Interviewer: What is the target, and where does the binder sit?

Designer: The target is a DUF3883 domain-containing protein from an unclassified Mesorhizobium. The site combines an exposed strand edge with a largely hydrophobic surface formed by neighbouring helices and strands. The structures and binding effects here all come from computational prediction, not from experiments.

Interviewer: The target sequence is: MDRDQKVGARGEEIVYRAELERVRLLGHGEPEKHVIWVSRTHPGADHDIRSIDKEGKPLWLEVKSTMGVDGRFEWPQREFEKALRERDQYILWRVYEAHTTHPIAKPFANPAGLLERCMLRVD

The starting design, a 63-residue minibinder, is: MSRIERILARAEATGLLTVRVRRDDDGDATYTITFPDLSDGDDEDPFERFARRYERRLERARR

Structure prediction before any mutation:
Amino acid sequence: MDRDQKVGARGEEIVYRAELERVRLLGHGEPEKHVIWVSRTHPGADHDIRSIDKEGKPLWLEVKSTMGVDGRFEWPQREFEKALRERDQYILWRVYEAHTTHPIAKPFANPAGLLERCMLRVD
Amino acid sequence: MSRIERILARAEATGLLTVRVRRDDDGDATYTITFPDLSDGDDEDPFERFARRYERRLERARR
Repeated sequence: MDRDQKVGARGEEIVYRAELERVRLLGHGEPEKHVIWVSRTHPGADHDIRSIDKEGKPLWLEVKSTMGVDGRFEWPQREFEKALRERDQYILWRVYEAHTTHPIAKPFANPAGLLERCMLRVD
Repeated sequence: MSRIERILARAEATGLLTVRVRRDDDGDATYTITFPDLSDGDDEDPFERFARRYERRLERARR
């Protein structure tokens, strides 16, 4: 596994564990039944982690990791298409310094919608 | 041009990001999205900065 794959897997683990705790605190019970690390078993999936929001609706989490703080990431077409379909229920997680003891993880809901709003007819 | 490509081209035209496209043998695309350099010590996530700056641009245009 090359370095990019190891950083990516580490970032996914960080988000997965954080999601388990978030769902546990929501009080849904049995967080492992609601938070599924899909990409670990299905690497061709259009999202990395499935979770739920506070109302129990599905969330589709995509994790983009980096060793530093640069803003560059790759977005495969399949994942972008999922983001367009799921809108506010699709969460882009940016994980910085994933290989360290103090990684930084930040969520962004509806990232495709953000980019799509740049298509607005602005005067 | 696909819907995704139109979205990304318009986003790139803002000057707030750049996009590169790579295609595999099956024709499936992977988009590399790069935000401006953040090495000046700014802690703000570049995607969050893009969102905030774009919203401010839209607000100013409404005046």

How do they fit together?

Designer: The binder's second strand pairs with the target's backbone from Phe73 to Gln77. Its first helix lies against target Phe80, Leu84 and Met119, and its second covers target Phe108 and Leu114. Each variant makes changes to the template, meaning the best binder so far.

Interviewer: What happens with I7W/A11S?

Designer: Predicted binding is weaker, so the starting design remains the template. Binder Ile7 nestles among target Leu84, Leu115, Glu116 and Met119, with binder Ala11 nearby. Tryptophan may be too bulky there, or serine too polar, but the variant cannot be placed reliably enough to tell.

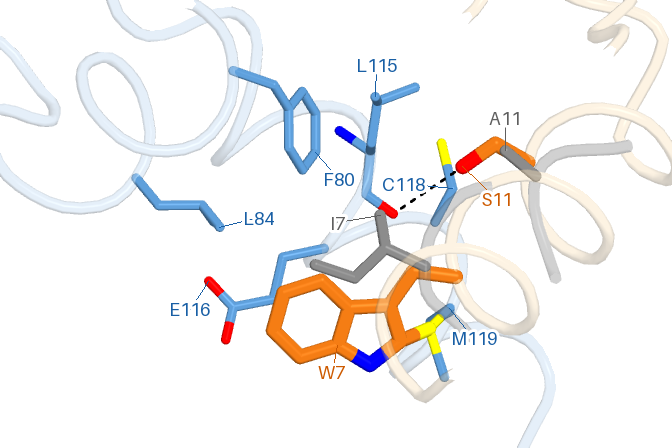
I7W/A11S near target Leu84, Leu115 and Met119, with old side chains gray, new ones orange and target residues blue. These views use one predicted model apiece and draw its polar contacts as dashes; only those that persist from model to model count as bonds in the text.

Interviewer: And R3L/F35M?

Designer: Predicted binding is stronger, and this becomes the template. In the first helix, Arg3 forms a salt bridge with target Glu116 but lies near the positive target Arg87. Leucine avoids that repulsion and touches target Met119. In the binder's loop, Met35 trades phenylalanine's packing against target Gly71 and Phe73 for a backbone hydrogen bond to Gly71, which binder Asp37 now bonds to as well. Either change could be responsible.

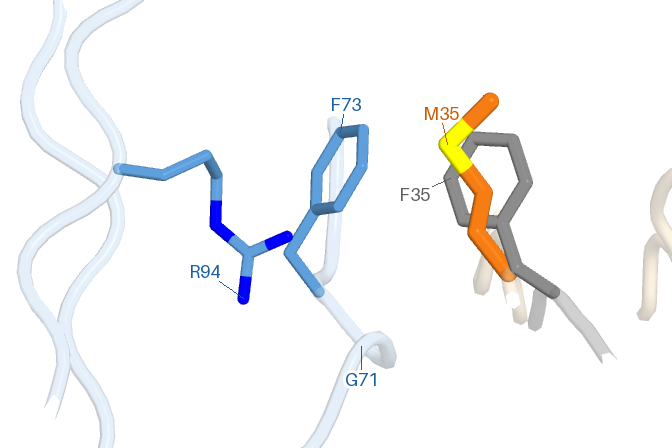
F35M beside target Gly71, Phe73 and Arg94.

Interviewer: What about I4G/A51I?

Designer: That pair weakens predicted binding. Glycine removes the binder side chain resting on target Phe80 and may loosen the first helix. In the second helix, Ile51 keeps alanine's contact with target Leu114 but loses target Phe108. The backbone bond from binder Met35 also disappears.

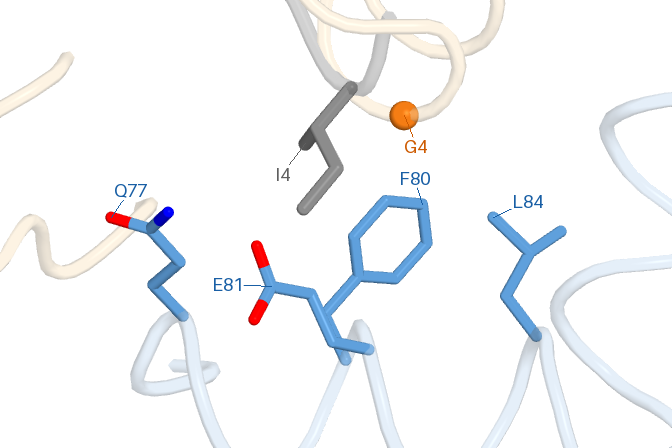
I4G beside target Phe80, Glu81 and Leu84.

Interviewer: How does R10Y/M35E fare?

Designer: Predicted binding is much weaker. In the template, Arg10 lies against target Cys118 and Met119, and Met35 bonds to target Gly71. No dependable arrangement emerges for the variant, so contacts cannot show whether the ring or the new charge is at fault.

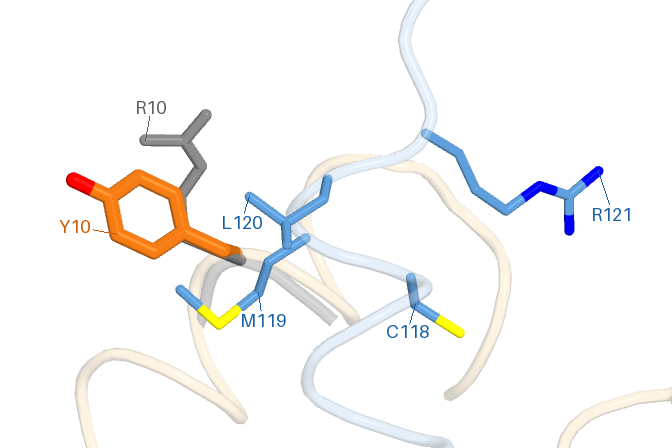
R10Y with target Cys118, Met119, Leu120 and Arg121.

Interviewer: What does L3A/I4Y do?

Designer: It gives weaker predicted binding. Binder Tyr4 reaches target Glu81 and Leu84 in addition to the Phe80 that isoleucine covers, but Ala3 loses leucine's contact with target Met119. Touching more residues need not mean a better fit.

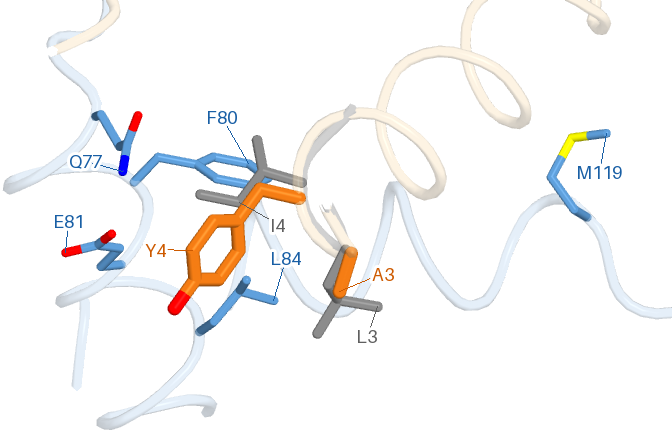
L3A/I4Y near target Phe80, Glu81, Leu84 and Met119.

Interviewer: And L17F/M35L?

Designer: Predicted binding weakens. Binder Phe17 settles against target Leu115, which leucine only grazes, but Leu35 lacks methionine's backbone bond to target Gly71, and binder Leu38 leaves target Ile104. A less well seated loop may outweigh the gains, which include new salt bridges elsewhere.

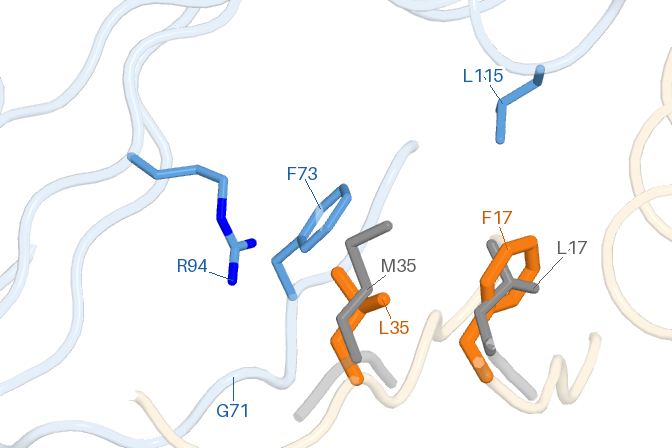
L17F/M35L with target Gly71, Phe73 and Leu115.

Interviewer: What comes of R6M/L8E?

Designer: Much weaker predicted binding. Binder position 6 only brushes target Met119 with either side chain. Binder Leu8, however, rests on target Phe80, and glutamate makes no lasting contact. Putting a charge in place of that hydrophobic packing is the likelier cause.

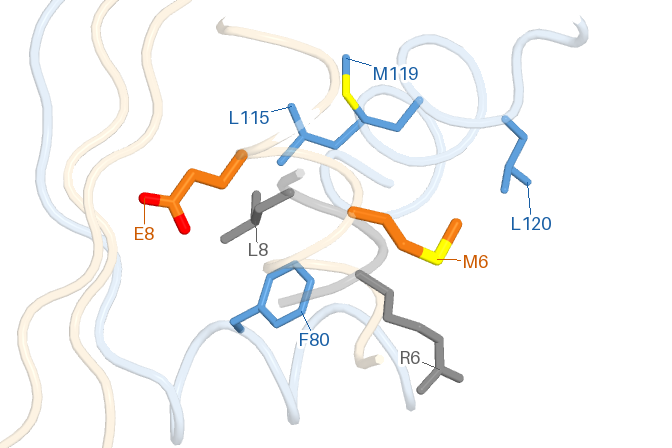
R6M/L8E near target Phe80, Leu115 and Met119.

Interviewer: How about Y31F/I33V, in the second strand?

Designer: Predicted binding is far weaker. Both positions keep their backbone bonds, and binder Phe31 touches target Gln77 as tyrosine does. Valine, shorter than isoleucine, retains target Phe73 but loses target Trp75, and some helix contacts slip. Thinner packing may matter, though the missing tyrosine hydroxyl could too.

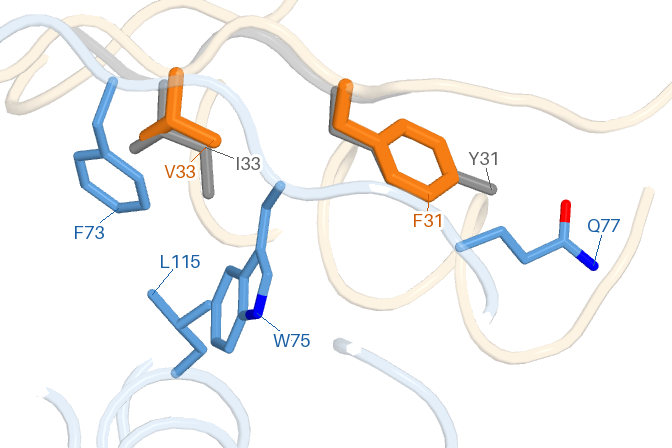
Y31F/I33V along target Phe73, Trp75 and Gln77.

Interviewer: And T34D/E48D?

Designer: This variant's predicted binding is weaker. Binder Asp34 meets target Arg72 more fully than threonine does, and Asp48 stays on target Phe108, so the direct contacts offer little explanation. The cost may lie elsewhere, as binder Met35 loses its bond to target Gly71 and binder Ala11 leaves target Cys118.

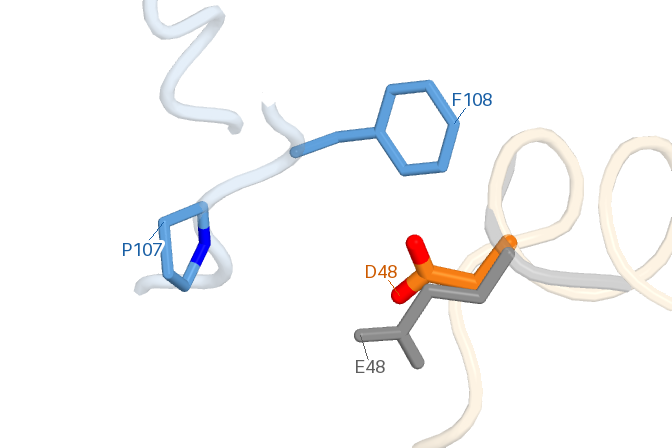
E48D beside target Pro107 and Phe108.

Interviewer: What happens with R10A/D28L?

Designer: Predicted binding strengthens, and both changes join the template. Binder Ala10 touches target Cys118 and Met119 just as arginine does, suggesting that a long side chain is unnecessary, and alanine suits a helix. Binder Leu28, like aspartate, only skims the target around Gln77. The contacts do not clearly explain the gain.

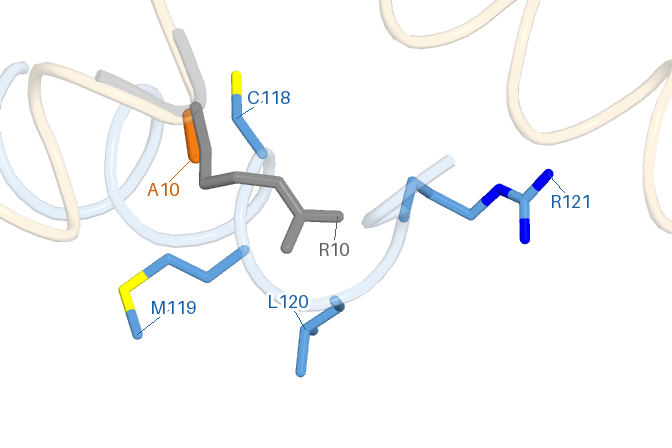
R10A with target Cys118, Met119, Leu120 and Arg121.

Interviewer: What about E48K/F50S?

Designer: Predicted binding is weaker, and the binder shifts position. Its Phe50 covers target Leu114, Leu115 and Cys118, a hydrophobic patch that the small, polar serine abandons. Binder Lys48 also loses glutamate's contact with target Phe108, so both changes may loosen the second helix's hold.

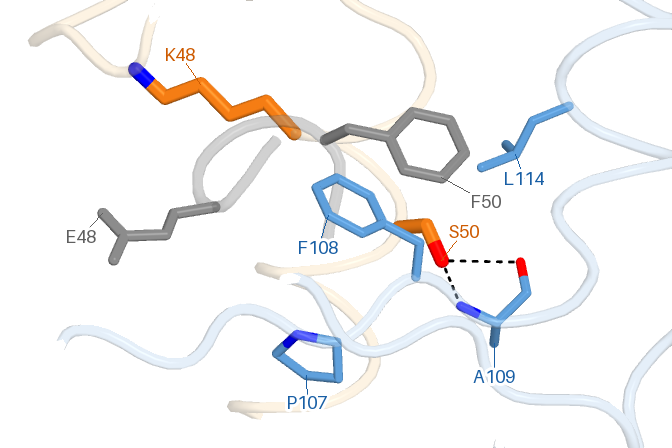
E48K/F50S near target Phe108 and Leu114, with the old binder overlaid on the new pose.

Interviewer: And R22A/A29S?

Designer: Predicted binding is about the same, so the template stays. Removing binder Arg22 breaks a salt bridge to target Glu74, which appears dispensable. Binder Ser29 keeps alanine's hydrogen bonds to target Gln77, as these use the binder's backbone.

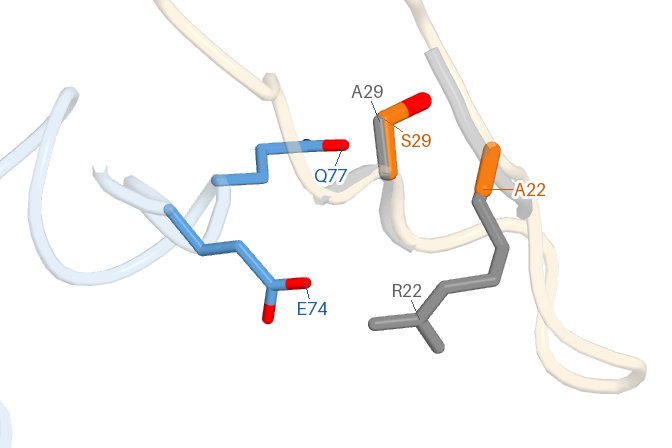
R22A/A29S beside target Glu74 and Gln77.

Interviewer: How does L3Y/T30W compare?

Designer: It leaves predicted binding essentially unchanged and is not kept. Binder Tyr3 retains target Met119 and adds a hydrogen bond to target Glu116, while Trp30 covers the same target Glu74 and Pro76 as threonine. There seems to be room for rings, without a net benefit.

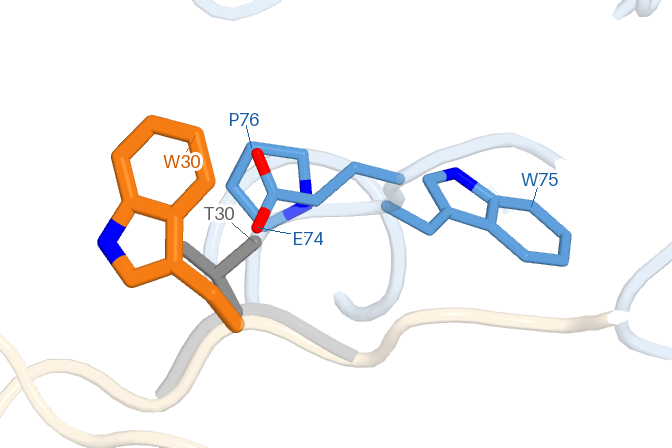
T30W against target Glu74, Trp75 and Pro76.

Interviewer: What does L28K/T30L do?

Designer: Predicted binding holds roughly level, and the template stands. Binder position 28 remains at the fringe near target Gln77, and Leu30 takes over threonine's contacts with target Glu74 and Pro76. Position 30 seems to accept quite different shapes.

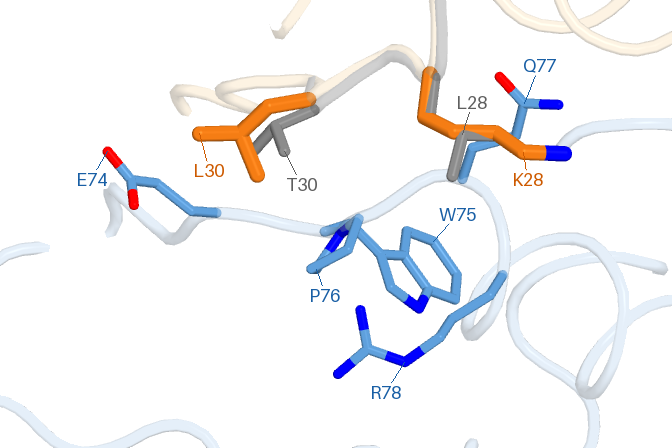
L28K/T30L near target Glu74, Pro76 and Gln77.

Interviewer: And L28D/P36R?

Designer: Here predicted binding is weaker. Binder position 28 hardly engages the target either way, and Arg36 loses proline's light touch on target Gly71. The neighbouring Met35 and Asp37 lose contacts with target Gly71 and Val69, respectively. Proline's rigidity may organize this loop, though restoring Asp28 could also contribute.

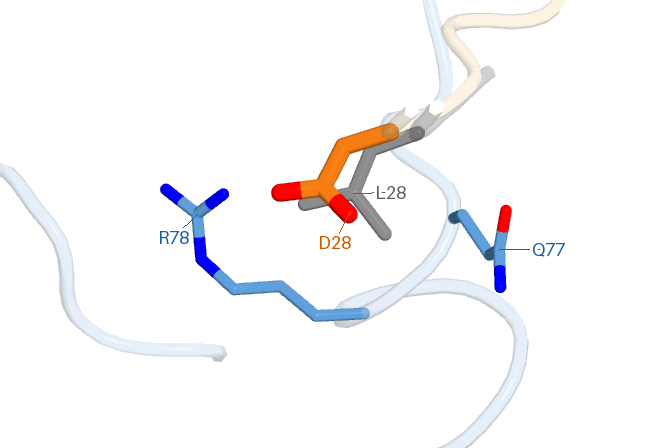
L28D beside target Gln77 and Arg78.

Interviewer: What comes of R22E/F47N?

Designer: Predicted binding becomes much weaker. Binder Phe47 sits in a hydrophobic pocket that includes target Phe73, Leu92, Phe108 and Leu114. Asparagine keeps Phe108 and bonds to the backbone of target Ala109, but leaves most of the pocket. Binder Glu22 loses the salt bridge to target Glu74. That loss is tolerated with alanine, which points toward F47N, although glutamate could add repulsion.

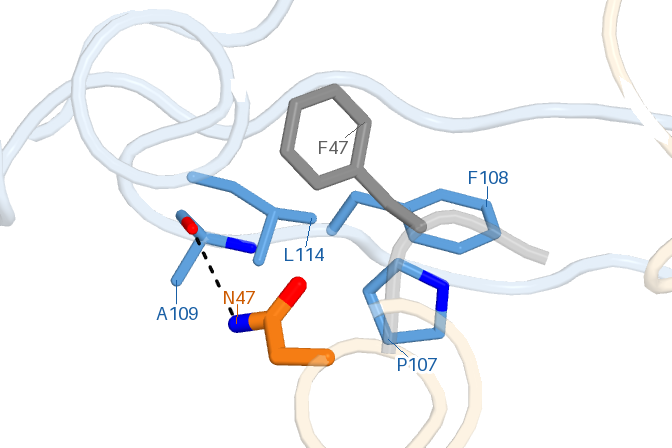
F47N near target Phe108, Ala109 and Leu114, with the old binder overlaid on the new pose.

Interviewer: How about F47L/Y54V?

Designer: Predicted binding is stronger, making this the template. Binder Leu47 touches less of the pocket than phenylalanine but keeps hydrophobic contact with target Leu92 and Phe108. Val54 gives up tyrosine's hydrogen bond to the target Arg117 backbone and most of its packing. Farther along, binder Leu58 and Arg62 now reach target Leu120 and Val122, so the smaller side chains may let the helix settle along more of the target.

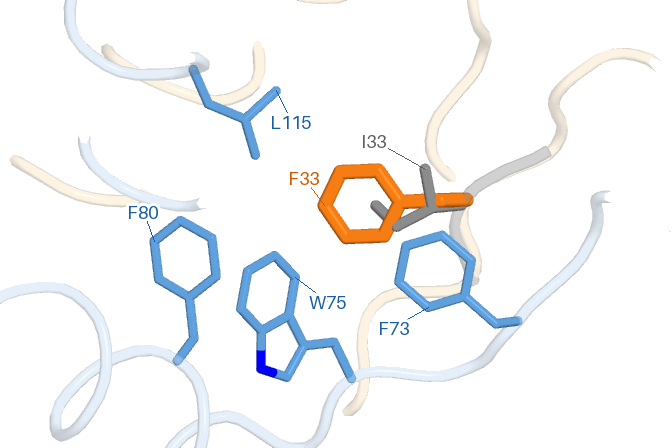
F47L among target Phe73, Leu92, Phe108 and Leu114.

Interviewer: And E48R/F50V?

Designer: The result is weaker predicted binding. Binder Arg48 stays on target Phe108 and adds a hydrogen bond to the target Pro107 backbone. Val50, however, scarcely reaches the patch around target Leu114 that phenylalanine covers, and binder Arg62 leaves target Val122. As with serine, position 50 seems to need more bulk, though both variants also alter position 48.

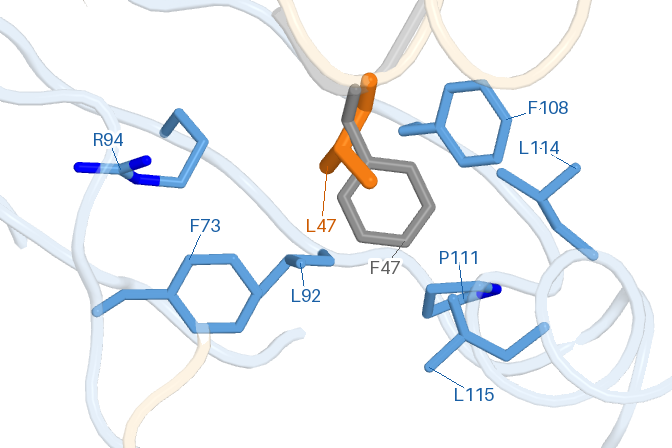
F47L among target Leu92 and Phe108.

Interviewer: Which design comes out best overall?

Designer: The one carrying R3L/R10A/D28L/F35M/F47L/Y54V. Its predicted binding is much stronger than the starting design's, and its interface is modelled with confidence.

Its sequence is: MSLIERILAAAEATGLLTVRVRRDDDGLATYTITMPDLSDGDDEDPLERFARRVERRLERARR

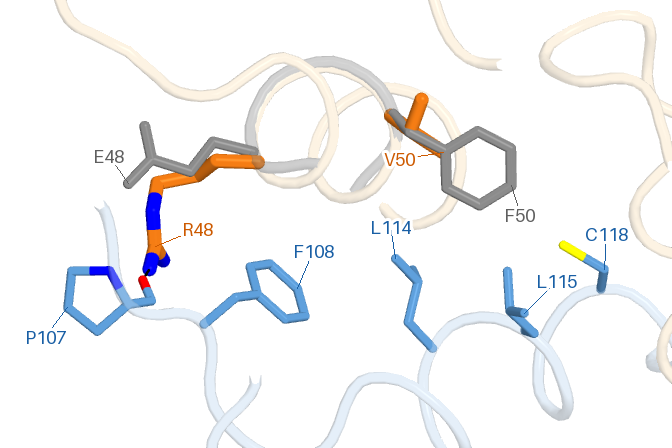
E48R/F50V near target Pro107, Phe108 and Leu114.



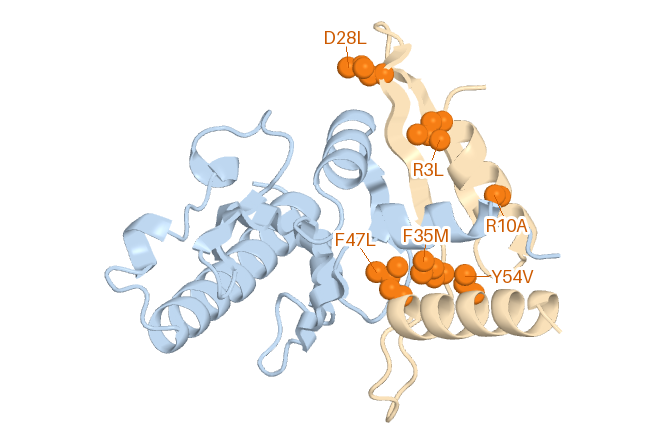
The final complex, with the target pale blue, the binder pale orange and side chains that differ from the start as orange spheres.

Interviewer: So what does this target want from a binder?

Designer: The predictions favor a paired strand supported by hydrophobic helices, although changes made in pairs leave individual roles uncertain. Binder positions 29, 31 and 33 bond to the backbone of target Gln77, Trp75 and Phe73, and the loop holding Met35 and Pro36 extends that pairing to target Gly71. Position 33 appears to need at least isoleucine's bulk.

On the binder's first helix, the favored side chains are Ile4 and Leu8 against target Phe80, Ile7 between target Leu84 and Met119, and alanines at 10 and 11. On the second, they are leucine at 47 against target Leu92 and Phe108, phenylalanine at 50 over target Leu114 and Leu115, and a compact valine at 54. Binder position 30 is permissive, and the salt bridge from Arg22 seems optional.

The predictions argue against polar or charged replacements at binder positions 8, 47 and 50, against shrinking 4, 33 or 50, and against disturbing the loop. An added hydrogen bond or salt bridge should not be expected to repay lost hydrophobic packing.